# Nanobody design against a *Streptomyces niveus* TetR/AcrR family regulator

The target is the TetR/AcrR family transcriptional regulator C-terminal domain-containing protein from *Streptomyces niveus*.

Target sequence: MSQLTTALTQPQLLQLRRLITANADTFPDLGAAWYAQGFERVLATLAATFQHLTDHGLLRIDDPLLAANHFSGMLLWIPVNKAMFHGGPQHTQAELDHCADEGVRVFLAAYR

Starting nanobody (numbered sequentially, like the target): EVQLVESGGGLVQAGGSLRLSCVASGITFSILAMAWYRQPPGNERDWVATILFSLPFYADSVKGRFTVSRDNAKNTLYLQMNSLEPEDTATYYCWDHFNGIWGQGTLVTVSS

Here is the predicted structure of the unmutated complex.
């Protein structure tokens, strides 16, 4: 349920994300490569899934990539943003599950 | 590398039930989106069901009869098929959206 948020809040991955973010002005190509090889692949998978479901009449999405960003933002913002300022993950599994469940509910209210 | 192995297919009478399993092995078990497809004899592969995190979506032809689910601790995707009909006869494949890989398929034959 919240396994995307769990994977992206692994301590080693969060440390690397903080390092890349802190140095993005100095090493913009590294930051861009990090984003492209990780998060953009997740977004592309979501966008393709949303397009498929829209083609079958199960969702109503005009811009699948934007919808993928809305979806991931709703699920990931709270746990990831907090973790960036606290030296590691700050959430229990129950809190991650709740954020994910509520993020999905809001997404479907907008895109069903 | 990452492999998907389906099992649980077989011969069943109309009105019967089967439970298919798809076990993922390898570096990454995708929890974003996984799907079941089926290929009837002599036809193209048709979409059956998708699970996006915990959200199931179904093709109209199977809605109410089939249930997709997963057990992330076991890296396993399931398809519970109830009230089977002869038109459900097909080779069933699982698909991992993130990794872009198919399983080898498992044959389901529904006799009248």
């Amino acid at each position: 349920m919240s396994q995307l948020t769990t994977a992206l809040t692994q301590p080693q991955l969060l440390q690397l994300r903080r390092l890349i973010t802190a140095n993005a002005d100095t090493f913009p190509d590294l930051g861009a490569a990090w984003y492209a090889q990780g998060f953009e692949r997740v977004l592309a998978t979501l966008a393709a899934t949303f397009q498929h479901l829209t083609d079958h009449g199960l969702l109503r999405i005009d811009d699948p990539l934007l919808a993928a960003n809305h979806f991931s933002g709703m699920l990931l913002w709270i746990p990831v943003n907090k973790a960036m300022f606290h030296g590691g993950p700050q959430h229990t599994q129950a809190e991650l599950d709740h954020c994910a469940d509520e993020g999905v509910r809001v997404f479907l209210a907008a895109y069903r | 590398e990452v492999q998907l192995v389906e099992s649980g297919g077989g011969l069943v009478q109309a009105g019967g039930s089967l439970r298919l399993s798809c076990v993922a092995s390898g570096i990454t078990f995708s929890i974003l989106a996984m799907a079941w497809y089926r290929q009837p004899p002599g036809n193209e592969r048709d979409w059956v069901a998708t699970i996006l995190f915990s959200l199931p979506f179904y093709a109209d032809s199977v809605k109410g009869r089939f249930t997709v689910s997963r057990d992330n601790a076991k890296n396993t995707l399931y398809l519970q098929m109830n009230s089977l009909e002869p038109e459900d006869t097909a080779t069933y494949y699982c698909w991992d959206h993130f990794n872009g890989i198919w399983g080898q398929g498992t044959l389901v034959t529904v006799s009248s």

All structures and binding outcomes here are predictions, with no affinity measurements behind them.

## CDR2 and the neighbouring loops

The first mutant combines I31F, F53L and L55R, and it underperforms its parent, the starting nanobody, by a wide margin in silico. In the parent, Ile31 of CDR1 rests against target Gln3, while in CDR2 Phe53 meets target Leu4 and Phe71, and Leu55 meets target Val104 and Leu108. The mutant cannot be placed reliably on the target. Putting a charged arginine against that nonpolar pair is one plausible cause.

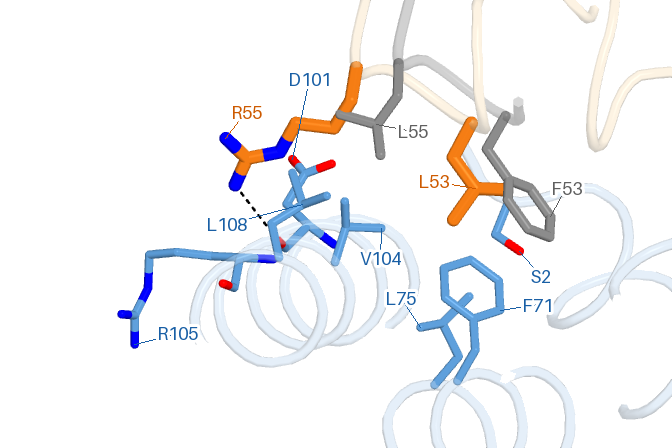
F53L and L55R near target Phe71, Val104 and Leu108, with old side chains in gray, new ones in orange and target residues in blue. Dashes in these pictures mark polar contacts in a single prediction; the description keeps to bonds found in a majority of the models.

L55E with N99F is predicted to diminish binding. Glu55 still lies against target Val104 and Leu108 and adds a salt bridge to target Arg112, while CDR3 position 99 only grazes target Arg41 before and after. Nanobody Phe98 loses its backbone hydrogen bond to that arginine. The salt bridge may not repay this loss and the cost of holding a carboxylate against hydrocarbon.

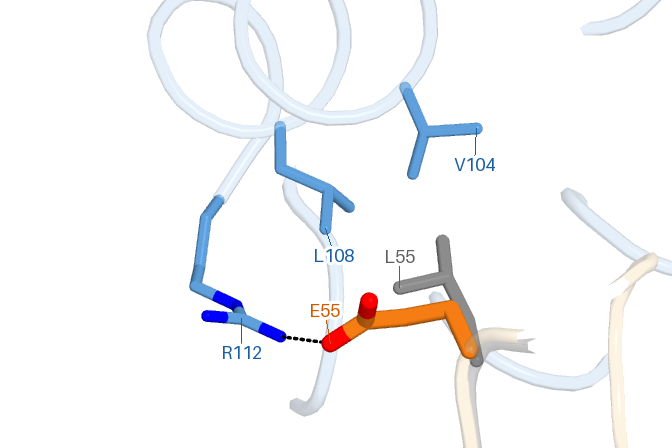
L55E beside target Val104, Leu108 and Arg112.

With L52P, F57L and N99D, the nanobody falls far short of the parent in silico. The parent's CDR2 sets Leu52 against target Phe50 and Phe71, and Phe57 against target Leu53 and Leu58. No dependable binding mode emerges for the mutant. Proline may distort the loop, and both CDR2 replacements remove hydrophobic surface.

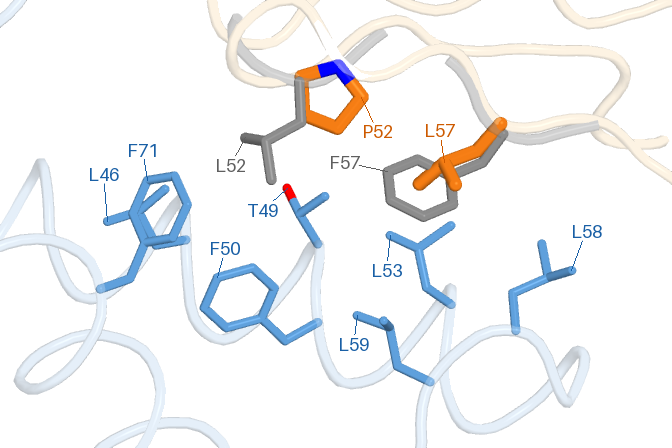
L52P and F57L laid onto the parent's pose, near target Phe50, Leu53, Leu58 and Phe71.

Together, F53L, L55W, F57L and F98V are predicted to diminish binding sharply. Three interface phenylalanines shrink at once, including Phe98 of CDR3, which covers target Arg41, Val42 and Thr45, while position 55 becomes much bulkier. The mutant's placement is uncertain, but the result suggests that hydrophobic side chains need the right shapes as well.

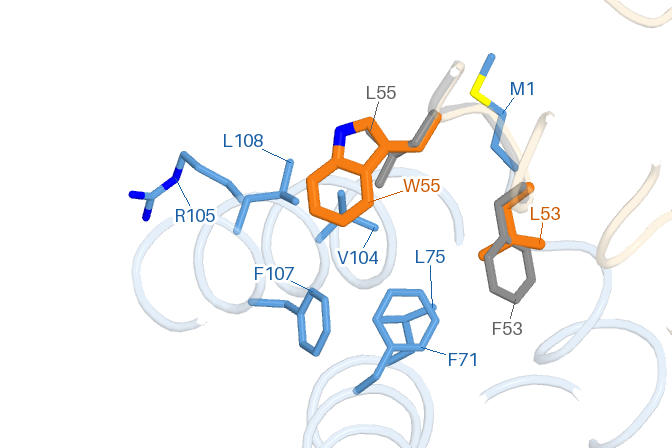
F53L and L55W laid onto the parent's pose, near target Phe71, Leu75, Val104 and Leu108.

## CDR1 and CDR3 along the target's Arg41–Thr49 stretch

The CDR1 mutant carrying I31N, L32Y and A33L underperforms badly in silico. In the parent, Leu32 fits against target Val42 and Thr45, and Ala33 sits close to target Thr49. Enlarging both could crowd this helix, although the predicted complex is too uncertain to show a clash.

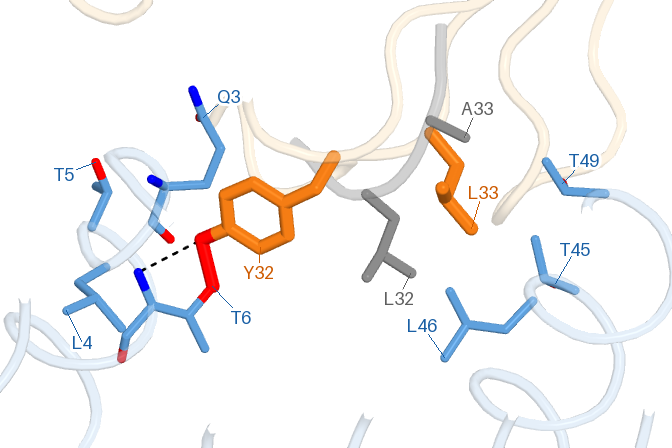
L32Y and A33L near target Thr45, Leu46 and Thr49.

Pairing I31F with H97E is predicted to boost binding. Where Ile31 meets only target Gln3, the larger ring also reaches Leu4 and Ala7. In CDR3, His97 merely brushes target Thr45 and Thr49, whereas Glu97 settles against Thr45 and Ala48. Framework Asn72 also gains a hydrogen bond to target Gln3. Either replacement could account for the gain, and both pass into the new parent.

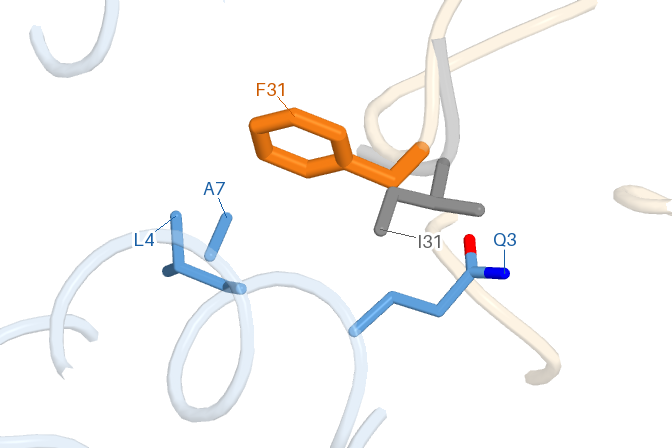
I31F beside target Gln3, Leu4 and Ala7.

A mutant with L32Q and F98Y underperforms this parent in silico. Both positions keep their target partners: Gln32 meets Val42 and Thr45, and Tyr98 covers those residues and Arg41 with the backbone hydrogen bond intact. Nanobody Glu97 slips away from target Ala48. Both replacements bring polar groups toward the valine, which may carry a desolvation cost.

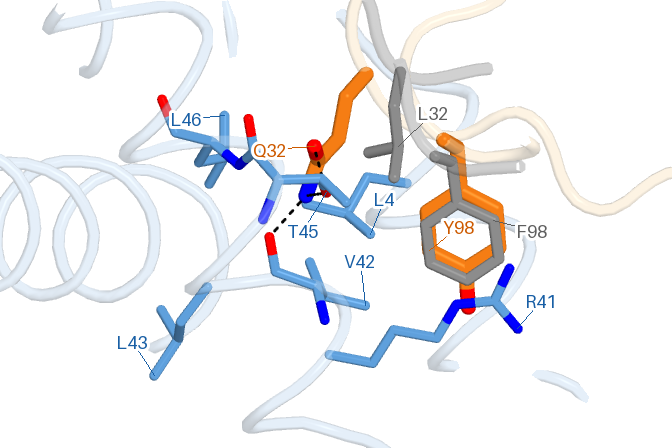
L32Q and F98Y near target Arg41, Val42 and Thr45.

## CDR2 and CDR3 around target Phe71 and Thr45

L52F and F98L bring a steep predicted drop in binding. The parent's Leu52 leans on target Phe50, where a rigid ring may be hard to accommodate, and leucine offers less surface than Phe98 for covering target Arg41, Val42 and Thr45. Without a trustworthy model of the complex, both explanations remain tentative.

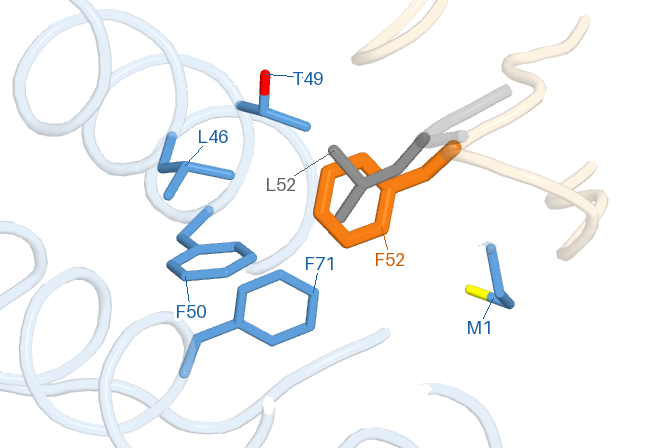
L52F near target Leu46, Thr49, Phe50 and Phe71.

The combination of L52I, S54T, F57L and F98H is predicted to diminish binding. Ile52 adds target Thr49 and Phe71 to its Phe50 contact, and position 54 stays peripheral. Leu57, however, no longer reaches target Leu58, and His98 hydrogen-bonds to target Arg41 and Thr45 but gives up Val42. Framework Tyr37 gains a hydrogen bond to target His52, while Asn72 loses its bond to target Gln3. The new polar contacts apparently do not compensate for what is lost.

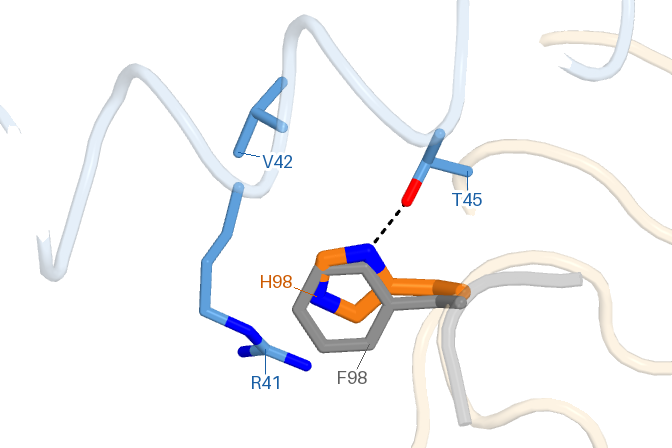
F98H beside target Arg41, Val42 and Thr45.

Introducing L32Q, F53E and F98Y gives a mutant that outperforms the parent in silico. Phe53 makes only nonpolar contacts, with target Met1, Leu4 and Phe71. Glu53 stays against Phe71, reaches Leu75, and hydrogen-bonds to target Ser2 and the backbone of Gln3 and Leu4. Gln32 now only skims the target, and Tyr98 keeps the contacts of Phe98.

Because L32Q and F98Y by themselves underperform the same parent, the gain can be assigned to F53E. Its carboxylate probably caps the start of the target's first helix, where exposed backbone NH groups need acceptors and the helix dipole favors negative charge. All three replacements carry forward.

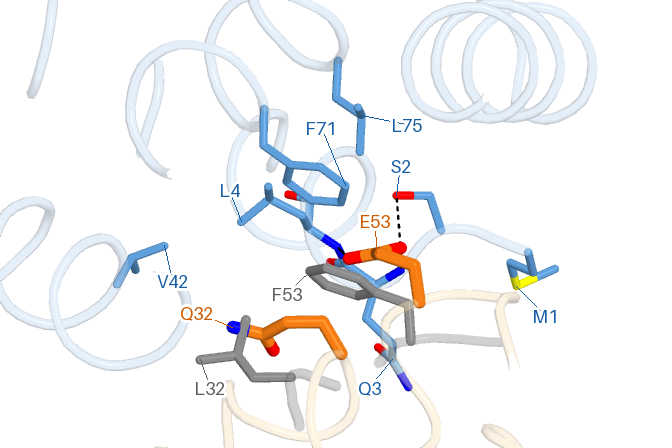
F53E and L32Q near target Ser2, Gln3, Leu4, Val42 and Phe71.

Against this new parent, L55Q, E97R and Y98L are predicted to diminish binding greatly. They put a polar amide at the site facing target Val104 and Leu108, reverse the charge beside target Thr45 and Ala48, and remove the ring next to target Arg41. Any of these could contribute, and the model offers no credible arrangement to tell them apart.

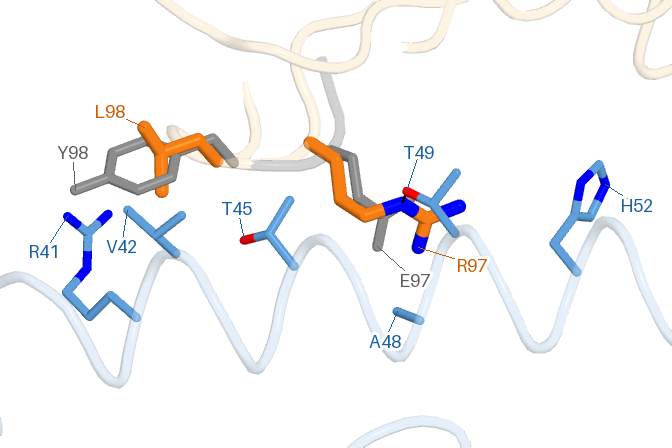
E97R and Y98L near target Arg41, Val42, Thr45 and Ala48.

The mutant with Q32L, E53T, E97M and Y98W also underperforms by a large margin in silico. Leu32 regains a close fit with target Val42 and Thr45 and meets Leu4, Met97 shifts to target Thr49, and Trp98 preserves the tyrosine's contacts. Nanobody Trp47 and Thr50 even gain hydrogen bonds to target His52. Yet the short, neutral Thr53 hardly reaches the target and makes none of the glutamate's hydrogen bonds, which is the likeliest source of the decline.

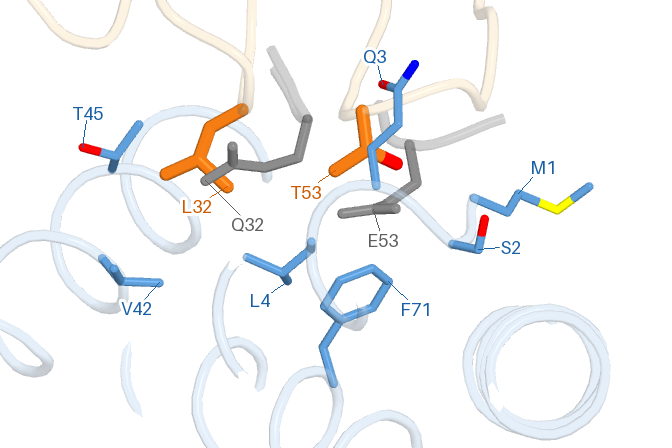
E53T and Q32L near target Ser2, Gln3, Leu4, Val42 and Thr45.

## The three loops around target Leu46 and the N-terminus

F31I, Q32L, T50I and Y98F together are predicted to boost binding. All but T50I restore starting residues, now alongside Glu53 and Glu97. Position 31 trades target Gln3 for Ala7, and Leu32 replaces the glutamine's glancing contact with a close fit to target Val42, Thr45 and Leu46. Phe98 keeps the same partners as Tyr98, and Ile50 of CDR2, like the threonine before it, makes only light contact.

Nanobody Leu52 also reaches target Leu46, and Glu97 hydrogen-bonds to target Thr49. A better-filled hydrophobic patch around Leu46 may explain the gain, though no replacement is isolated. This mutant becomes the parent.

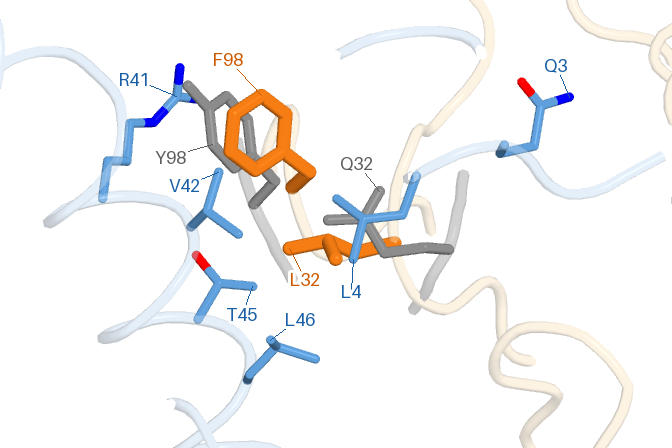
Q32L and Y98F near target Arg41, Val42, Thr45 and Leu46.

With L32V and F98Y, the design underperforms in silico. The shorter Val32 holds on to target Thr45 and Leu46 but loses Val42, while Tyr98 again reproduces the phenylalanine's contacts. Nanobody Leu52 parts from target Leu46, and Glu97 loses its bond to target Thr49. Leucine's reach seems useful at position 32, although a penalty from the tyrosine hydroxyl cannot be excluded.

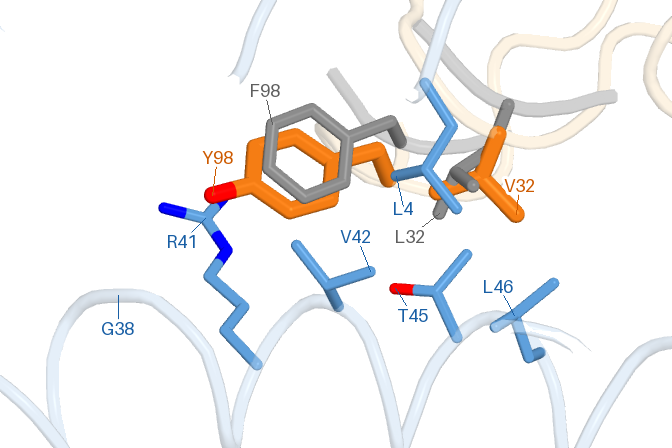
L32V and F98Y near target Arg41, Val42, Thr45 and Leu46.

A large predicted loss of binding follows I31L, A33N and L52W. Leu31 makes no lasting contact where Ile31 meets target Ala7, and Asn33 adds a hydrogen bond to target Thr49. Trp52 keeps target Phe50 and Phe71 and trades Leu46 for Thr49 and Phe107. Nearby, Glu53, Leu55 and Phe57 lose target Leu75, Leu108 and Leu59, respectively. Despite some new contacts, the bulky indole may be prying the rest of CDR2 out of place.

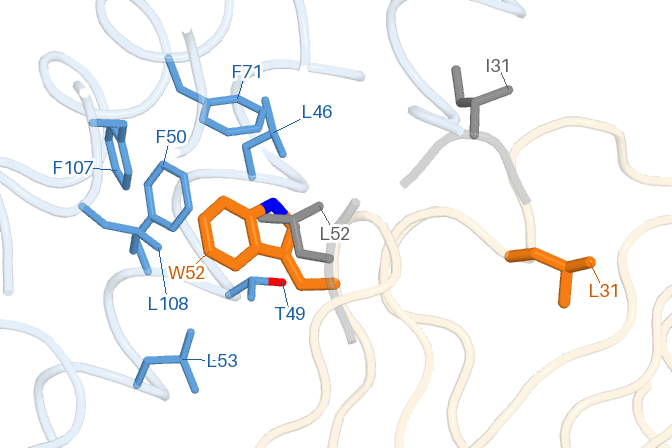
L52W and I31L, with target Leu46, Phe50, Phe71 and Phe107.

S30G with E53L is predicted to diminish binding severely. Position 30, in CDR1, only brushes target Gln3 as either residue. Leu53 keeps the contact with target Phe71 but cannot hydrogen-bond to the N-terminal segment as Glu53 does, and nanobody Ile31 and Leu52 lose contacts too. Glycine may loosen CDR1, but the missing helix cap is the more evident explanation.

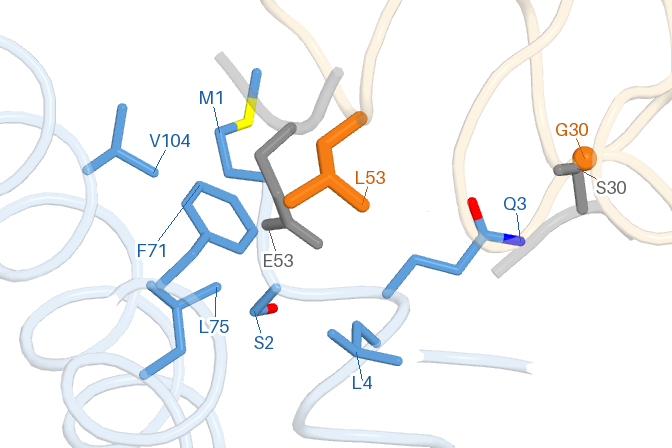
E53L and S30G near target Ser2, Gln3, Leu4 and Phe71.

Combining L32I, I50S, L52Y and L55W leaves the nanobody far behind the parent in silico. Serine adds polarity near target Thr49 and Leu53, and the other replacements reshape the leucines that face target Val42, Phe50 and Val104. No convincing bound arrangement is found, so crowding by the two large rings is only a possible cause.

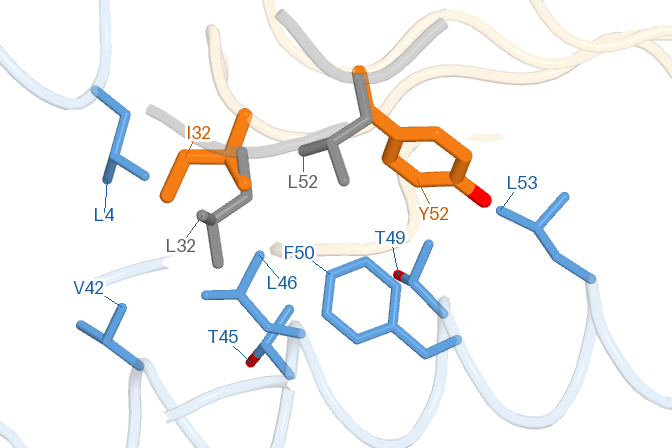
L52Y and L32I near target Val42, Leu46, Thr49 and Phe50.

## The interface as a whole

The best design is the parent produced by F31I, Q32L, T50I and Y98F. It differs from the starting nanobody only by T50I, F53E and H97E, far outperforms it in silico, and has a confidently modelled interface.

Final nanobody: EVQLVESGGGLVQAGGSLRLSCVASGITFSILAMAWYRQPPGNERDWVAIILESLPFYADSVKGRFTVSRDNAKNTLYLQMNSLEPEDTATYYCWDEFNGIWGQGTLVTVSS

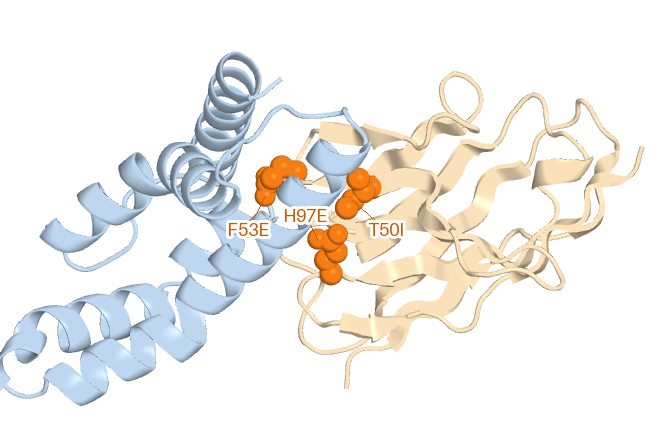
The whole final complex, with the target in pale blue, the nanobody in pale orange and side chains that differ from the start as orange spheres.

The predictions favor a hydrophobic binding surface with a few precisely placed polar groups. The clearest preference is for glutamate at nanobody position 53, hydrogen-bonding to target Ser2 and the backbone of Gln3 and Leu4. Framework Asn72 adds bonds to the same segment, and Glu97 bonds to target Thr49.

The other preferences rest on combined replacements and are less certain. Leucine suits position 32 against target Val42, Thr45 and Leu46, position 52 against Leu46, Phe50 and Phe71, and position 55 against Val104 and Leu108. Phenylalanine suits position 57 against target Leu53, Leu58 and Leu59, and position 98 against Arg41, Val42 and Thr45. Framework Trp47 covers target His52, His56 and Leu58, and Ile31 meets target Ala7.

The predictions argue against aromatic rings or proline at position 52, polar or oversized residues at 55, smaller side chains at 57 and 98, and giving up the carboxylate at 53. Extra hydrogen bonds or a salt bridge do not rescue the mutants that disturb these sites.